Biochemist: The target is an ABC transporter domain-containing protein, with this sequence: MIRIEQLNYAYGHKQVLKNIDLAFPKNQFSVILGRNGCGKSTLFKLMAGLEPIEQGCVCYAGRSLASFKGKERAALLGFLPQFHKTVFPFLVKDVVITGRAAFSRFRPSAEDWARVDQALIDLDIEHLKERPYTELSGGERQLVMIARILVQAPQVILLDEPTNHLDVYYQSYLMKKLRQLSRQNFTVIAIMHDPNLAFLFADELFFMREHQVIRPDNKARITDPKFLKSVYDVEFHEAMIKDKTIVIPDHSWL

The starting minibinder has this sequence: SLVVFVQAEGENAAVDIVPSTSPSGYEVKVITGSKFWVAEEFEIDGNIVRAIYKDEVDGKYKTREIVVNIPDSEVLSYKLLEESN

Folding the sequences together gives this model.
Amino acid sequence: MIRIEQLNYAYGHKQVLKNIDLAFPKNQFSVILGRNGCGKSTLFKLMAGLEPIEQGCVCYAGRSLASFKGKERAALLGFLPQFHKTVFPFLVKDVVITGRAAFSRFRPSAEDWARVDQALIDLDIEHLKERPYTELSGGERQLVMIARILVQAPQVILLDEPTNHLDVYYQSYLMKKLRQLSRQNFTVIAIMHDPNLAFLFADELFFMREHQVIRPDNKARITDPKFLKSVYDVEFHEAMIKDKTIVIPDHSWL
Amino acid sequence: SLVVFVQAEGENAAVDIVPSTSPSGYEVKVITGSKFWVAEEFEIDGNIVRAIYKDEVDGKYKTREIVVNIPDSEVLSYKLLEESN
């Protein structure tokens, strides 16, 4: 379980997070939604320990994030940021093994390589093990990077917009895998822009607007177009597909 | 952790900023083949990581410097500084 209490953050004089209070349930797939610029990525950087926490608390399993160091932090959380270009062909196995860097002193152990094999099997990409990473599709590359996180055996997985730039097939495939991971004792948290993928796959939804957490008046109606307008500044229509609610922007806006 | 994958003198390498118990809270590892080398010295300046590390090739220790630009996965410099038997 992850708890954020009274978290505030500013870049100089610009307030970016304002009194954030959040709790993420253990072993579930949670998604944070909101417009670009509302503070989601800054919140994630603080949760991942990439920025110092000066006001408030970010706690994992009842302990402050700052108390986790070295191997202990690598076993606590794994983070998937947006990925930079890779211009050289690494074999998939060599990309994935780098996830053991915090645990290996000089040379990967037999256990480290066994973790690589298991992570590739768990993501159904073991057939890619000996292929150059640069020959893979964007979706396959994303799964390899998730495998790199899985070899840390983290308790918490944080993903920054993991479905961006993927085709429809890999978007669905990845969301299914993230949900499956949450059923396998991982706590999975993603930032996303697309509300429909989140409505279809996430266990818990959280919303941000203008540097704050916002909540619907009725928790049973998170797809309420009035509430979603307050999040996105866009009129939506609700539709039902196979007992799932999706939302479509007002066509007059398109 | 931040990792960048590059190629230096025809060999694949990864430069990885990993959590550690050091005073800075981080260390830099240079990963060549299947070996994880801890940088003896490193500097992180914006998007540039400079690392000095020792590796062992054929029973000889070599001290190398690698400088990479993280956004472009680009090697800016790669030098052999020392070699010992």

Structural biologist: All the structures and binding outcomes we discuss are computed predictions, not measurements.

Biochemist: Our template is the best design so far, initially the starting sequence. True or false: the replacement F5L costs the binder some of its binding.

Structural biologist: True, predicted binding falls, so the template stays. Leucine keeps this position in the binder's first strand hydrophobic but gives up the aromatic ring. Neither design can be placed reliably on the target, so I cannot point to a lost contact.

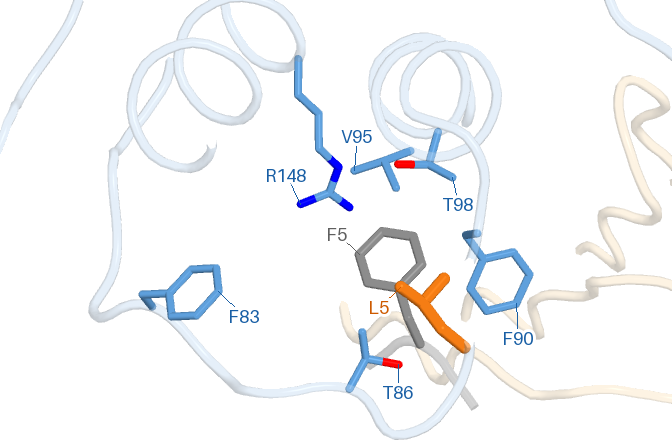
Binder replacement F5L, with the old side chain in gray, the new one in orange, and target residues including F90, V95 and T98 in blue. The close-ups each come from a single predicted structure, whose polar contacts are dashed; the discussion ignores those that don't recur across predictions.

Biochemist: Should A13G with F36Y be considered a gain-of-binding mutant?

Structural biologist: No, it is predicted to lose binding, and neither replacement is kept. Glycine makes the binder's second strand more flexible, while tyrosine adds a hydroxyl to a ring in the fourth. Either could be responsible, and the binding arrangement is uncertain both before and after.

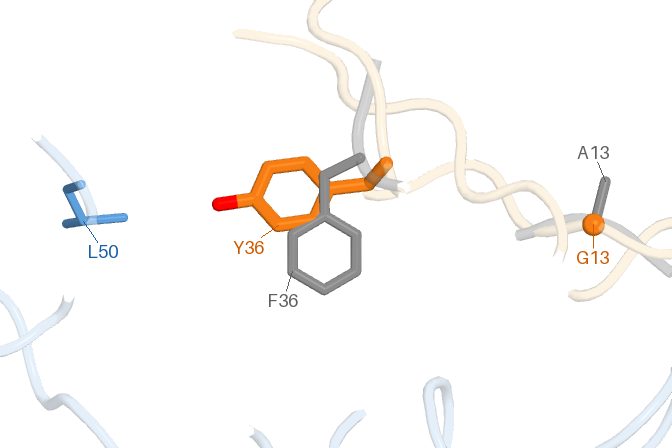
Binder replacements F36Y and A13G, with the old binder laid onto the new pose and target L50 drawn.

Biochemist: Is the mutant with V3D and F5N worse at binding than the template?

Structural biologist: Yes, it is modelled as worse and is set aside. Hydrophobic side chains in the binder's first strand give way to a charged aspartate and a polar asparagine. Such groups are costly to bury, but without a dependable pose that is only a possible explanation.

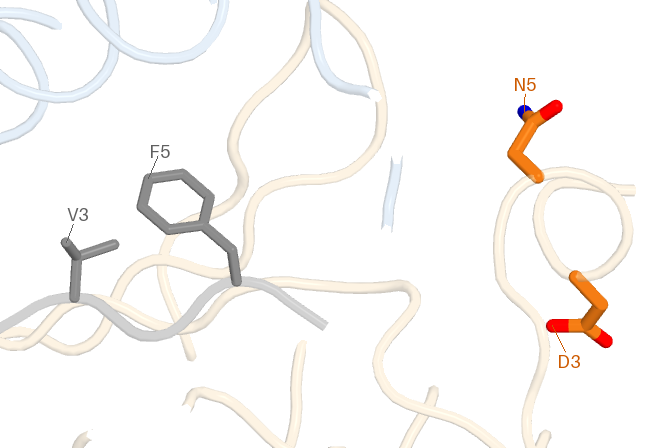
Binder replacements F5N and V3D, with the old binder laid onto the new pose.

Biochemist: True or false: V38D together with S73N weakens binding.

Structural biologist: True, computed binding drops, and we keep the starting sequence. In the binder's fourth strand, valine becomes aspartate, which generally suits strands less well, and in the eighth, serine becomes a larger polar residue. The pose remains unsettled, so contacts cannot tell us which matters.

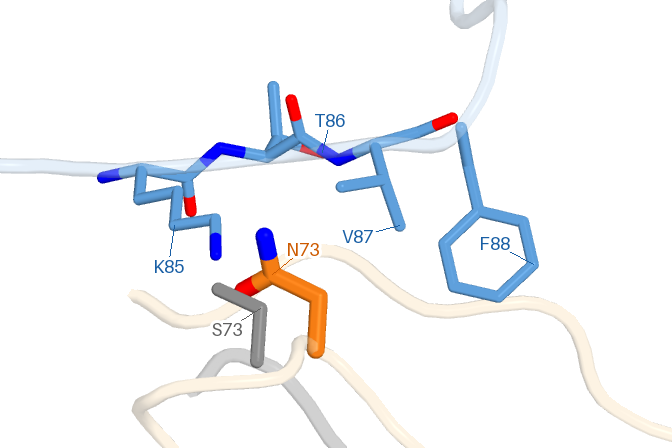
Binder replacement S73N, with target K85, T86, V87 and F88.

Biochemist: Does T21D count as a gain-of-binding replacement?

Structural biologist: Yes, the predicted gain is large, and this mutant becomes the template. The binder now takes a well-defined position, with its loop residue D21 just grazing target K69 and G70. A negative charge near that lysine may be favorable, or aspartate may steady the loop. So light a contact does not by itself explain the size of the gain.

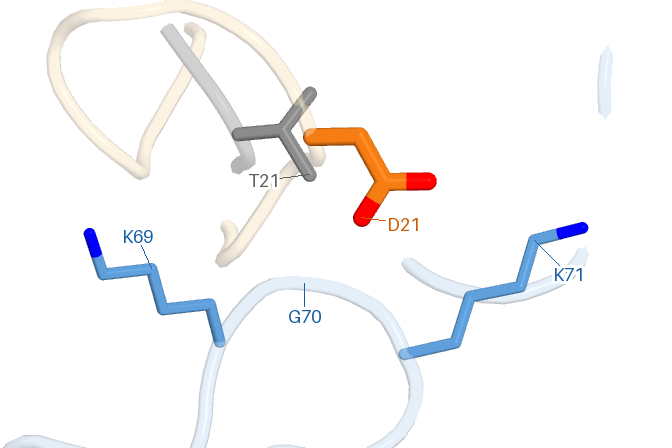
Binder replacement T21D, with target K69, G70 and K71.

Biochemist: Is the mutant with L2Y and A13F a poorer binder than this template?

Structural biologist: Yes, it is predicted to be poorer, so both are dropped. Binder L2, in the first strand, rests against target L50, whereas tyrosine finds no lasting contact. Binder position 13 only brushes target F90, as either alanine or phenylalanine. A hydrogen bond from binder N12 to the backbone of target P89 also disappears. Losing the leucine packing is a plausible cause, though the replacements are not separated.

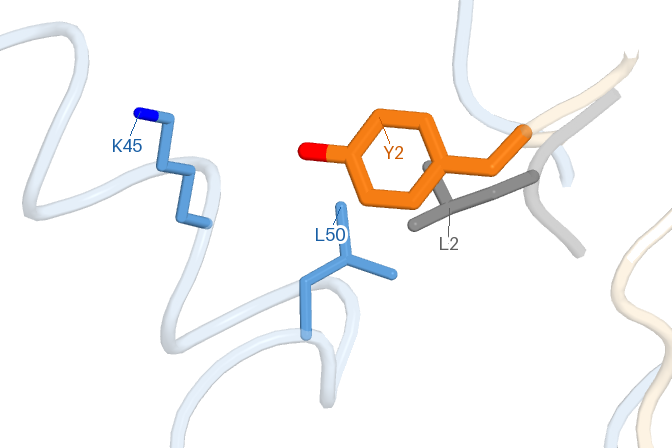
Binder replacement L2Y, with target K45 and L50.

Biochemist: True or false: S73D costs the binder some affinity.

Structural biologist: True, predicted affinity is lost, and serine stays. Binder S73 sits against target K85, while aspartate only skims target H84, K85 and T86. The bond between binder N12 and target P89 is lost again. A nearby lysine does not guarantee that an acid helps, and the smaller serine may simply fit better.

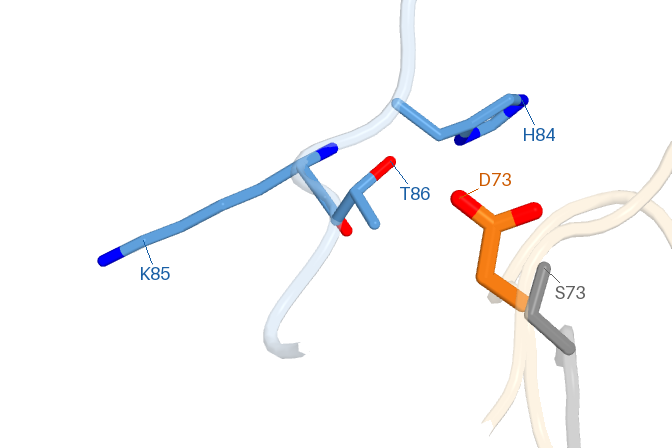
Binder replacement S73D, with target H84, K85 and T86.

Biochemist: Should F5L with G25T be considered a gain-of-binding mutant?

Structural biologist: No, it suffers a large predicted loss and is not kept. In the template, binder F5 nestles among target F90, V95, T98 and M145, while binder G25 lies in a loop with no stable target contact. The mutant has no reliable pose. Leucine probably fills that largely hydrophobic patch less well, consistent with F5L faring worse alone, but threonine might also strain the loop.

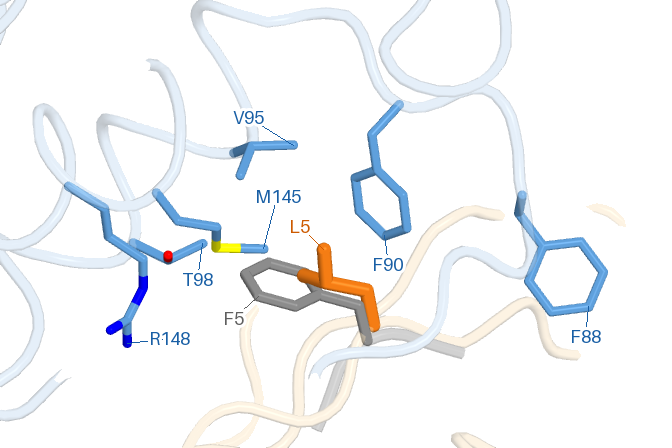
Binder replacement F5L, with target residues including F88, F90, V95, T98 and M145.

Biochemist: Does the mutant with A13I and S34G bind worse than the template?

Structural biologist: No, it is predicted to bind far better, and it becomes the template. Binder position 13 still only brushes target F90. The light contacts of binder loop position 34 shift from target R107, P108 and W113 to F106, R107 and P108. Elsewhere, binder A14 now packs against target F90, binder S73 against target T86, and binder Y26 hydrogen-bonds to the backbone of target G49.

Isoleucine favors strands and glycine permits tight turns, so the pair may help the binder seat itself, though neither can take the credit alone. The bond from binder N12 to target P89 vanishes here too, which suggests it is dispensable.

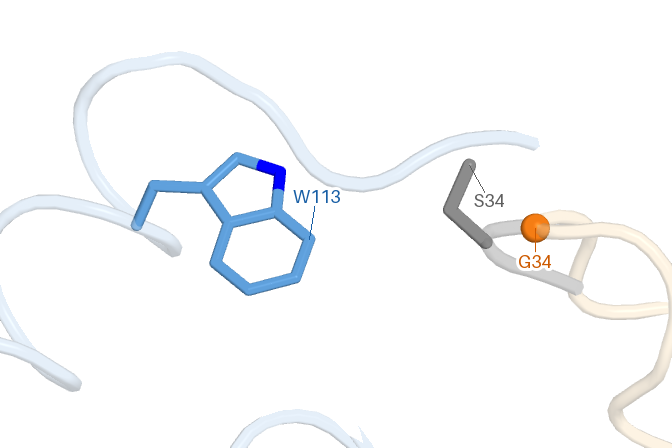
Binder replacement S34G, with target W113.

Biochemist: True or false: combining I13L and F36V sacrifices some binding.

Structural biologist: True, and the modelled loss is large, so the template stands. Binder F36 lies against target I97, A101, S104 and P108, and its backbone hydrogen-bonds to that of target F106. Binder I13 has only a glancing contact with target F90. The mutant can no longer be placed with confidence. Removing the ring is the obvious suspect, but leucine may also support the second strand less well.

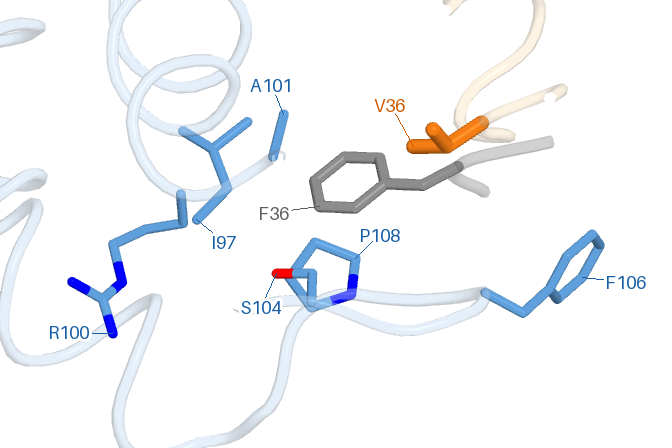
Binder replacement F36V, with target residues including I97, A101, S104, F106 and P108.

Biochemist: Is N12S a gain-of-binding replacement?

Structural biologist: No, it loses predicted binding, and asparagine stays. Binder N12, in the second strand, leans on target P89 and F90. Serine keeps the contact with F90 but trades the packing against P89 for a hydrogen bond to its backbone. Binder S73 also loses its packing against target T86. The new bond apparently does not repay what is lost.

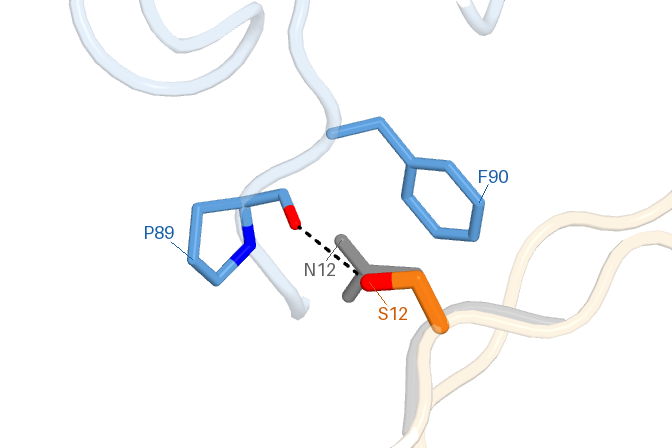
Binder replacement N12S, with target P89 and F90.

Biochemist: Is the mutant with W37L and P71E worse at binding than the template?

Structural biologist: No, it is computed to be better, and both replacements are carried forward. In the binder's fourth strand, leucine lies against target F106 as tryptophan does, so the large ring seems unnecessary. Binder loop residue P71 has a backbone hydrogen bond to target H84, whereas glutamate makes no persistent contact. The bond from binder Y26 to target G49 also goes. These contacts do not explain the improvement.

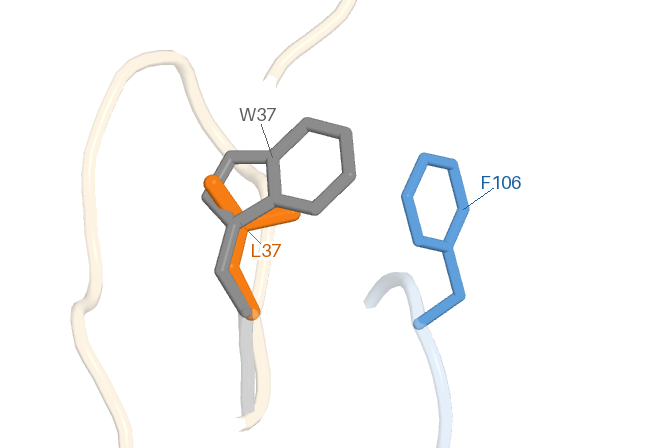
Binder replacement W37L, with target F106.

Biochemist: True or false: V18I with D72T costs the binder some of its binding.

Structural biologist: False; predicted binding is about the same, and the template is unchanged. Binder position 18, in the second strand, covers target A101 and A102 with either side chain. Binder loop position 72 loses a faint contact with target T86. Meanwhile, binder D21 settles against target K69, and binder P19 loses its packing against target G70. These small shifts may offset one another.

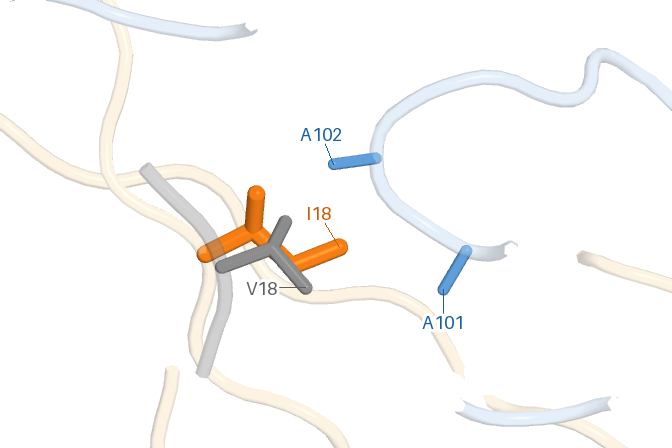
Binder replacement V18I, with target A101 and A102.

Biochemist: Should V18I paired with S84D be considered a gain-of-binding mutant?

Structural biologist: No, the predicted effect is roughly neutral, so we keep the template. Binder I18 again meets target A101 and A102, and binder position 84, in the eighth strand, has no regular target contact as serine or aspartate. Binder Y26 regains its bond to target G49 without evident benefit. Both mutants suggest that isoleucine's extra carbon is tolerated but adds little.

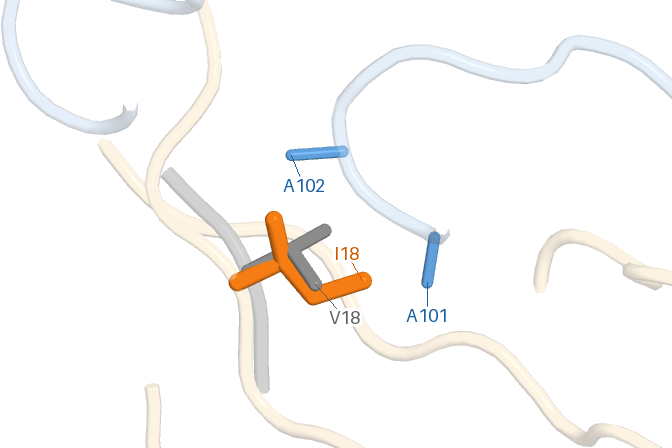
Binder replacement V18I, shown beside target A101 and A102.

Biochemist: Is F36V on its own worse at binding than the template?

Structural biologist: Yes, it is predicted to be worse, and phenylalanine stays. Binder F36 reaches target I97, R100, A101, S104 and P108. Valine keeps the backbone hydrogen bond with target F106, but its packing shrinks to S104 and P108. Binder V18 also loses its packing against target A101. This isolates the replacement and suggests that the ring's reach matters even when the backbone pairing survives.

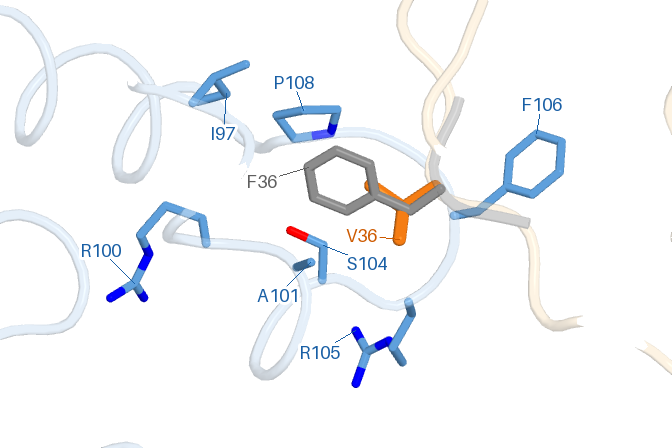
Binder replacement F36V, with target residues including I97, R100, A101, S104, F106 and P108.

Biochemist: Which design is best overall?

Structural biologist: The one carrying A13I, T21D, S34G, W37L and P71E. It has a confidently modelled interface and is predicted to bind far better than the start. Its sequence is: SLVVFVQAEGENIAVDIVPSDSPSGYEVKVITGGKFLVAEEFEIDGNIVRAIYKDEVDGKYKTREIVVNIEDSEVLSYKLLEESN

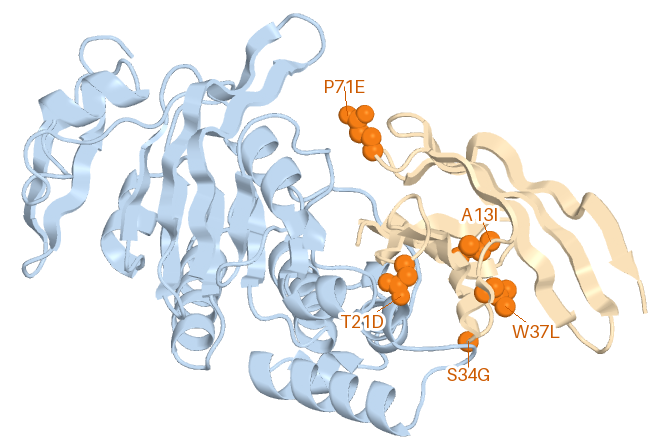
The whole final complex, with the target in pale blue, the binder in pale orange, and side chains that differ from the start as orange spheres.

Biochemist: What does this target want from a binder?

Structural biologist: The predictions favor phenylalanine at binder positions 5 and 36. F5 sits among target F88, F90, V95, T98 and M145, while F36 spans target I97, R100, A101, S104 and P108 and pairs with the backbone of F106. Around them, moderate hydrophobic side chains appear sufficient: binder L2 against target L50 and F79, binder L37 against target F106, and valine or isoleucine at binder position 18 over target A101 and A102.

Polar contacts complete the modelled interface. Binder D16 forms a salt bridge with target R148, and binder K29 hydrogen-bonds to the backbone of target A101 and S104, although no mutant tests either. The predictions also favor binder D21, and I13 together with G34, despite their light contact with the target.

They argue against shrinking either phenylalanine, putting aspartate at binder position 73, or trading the packing of binder N12 for a serine hydrogen bond. More tentatively, since those replacements come in pairs, they also disfavor polar or charged residues in place of the binder's hydrophobic strand residues V3, F5 and V38.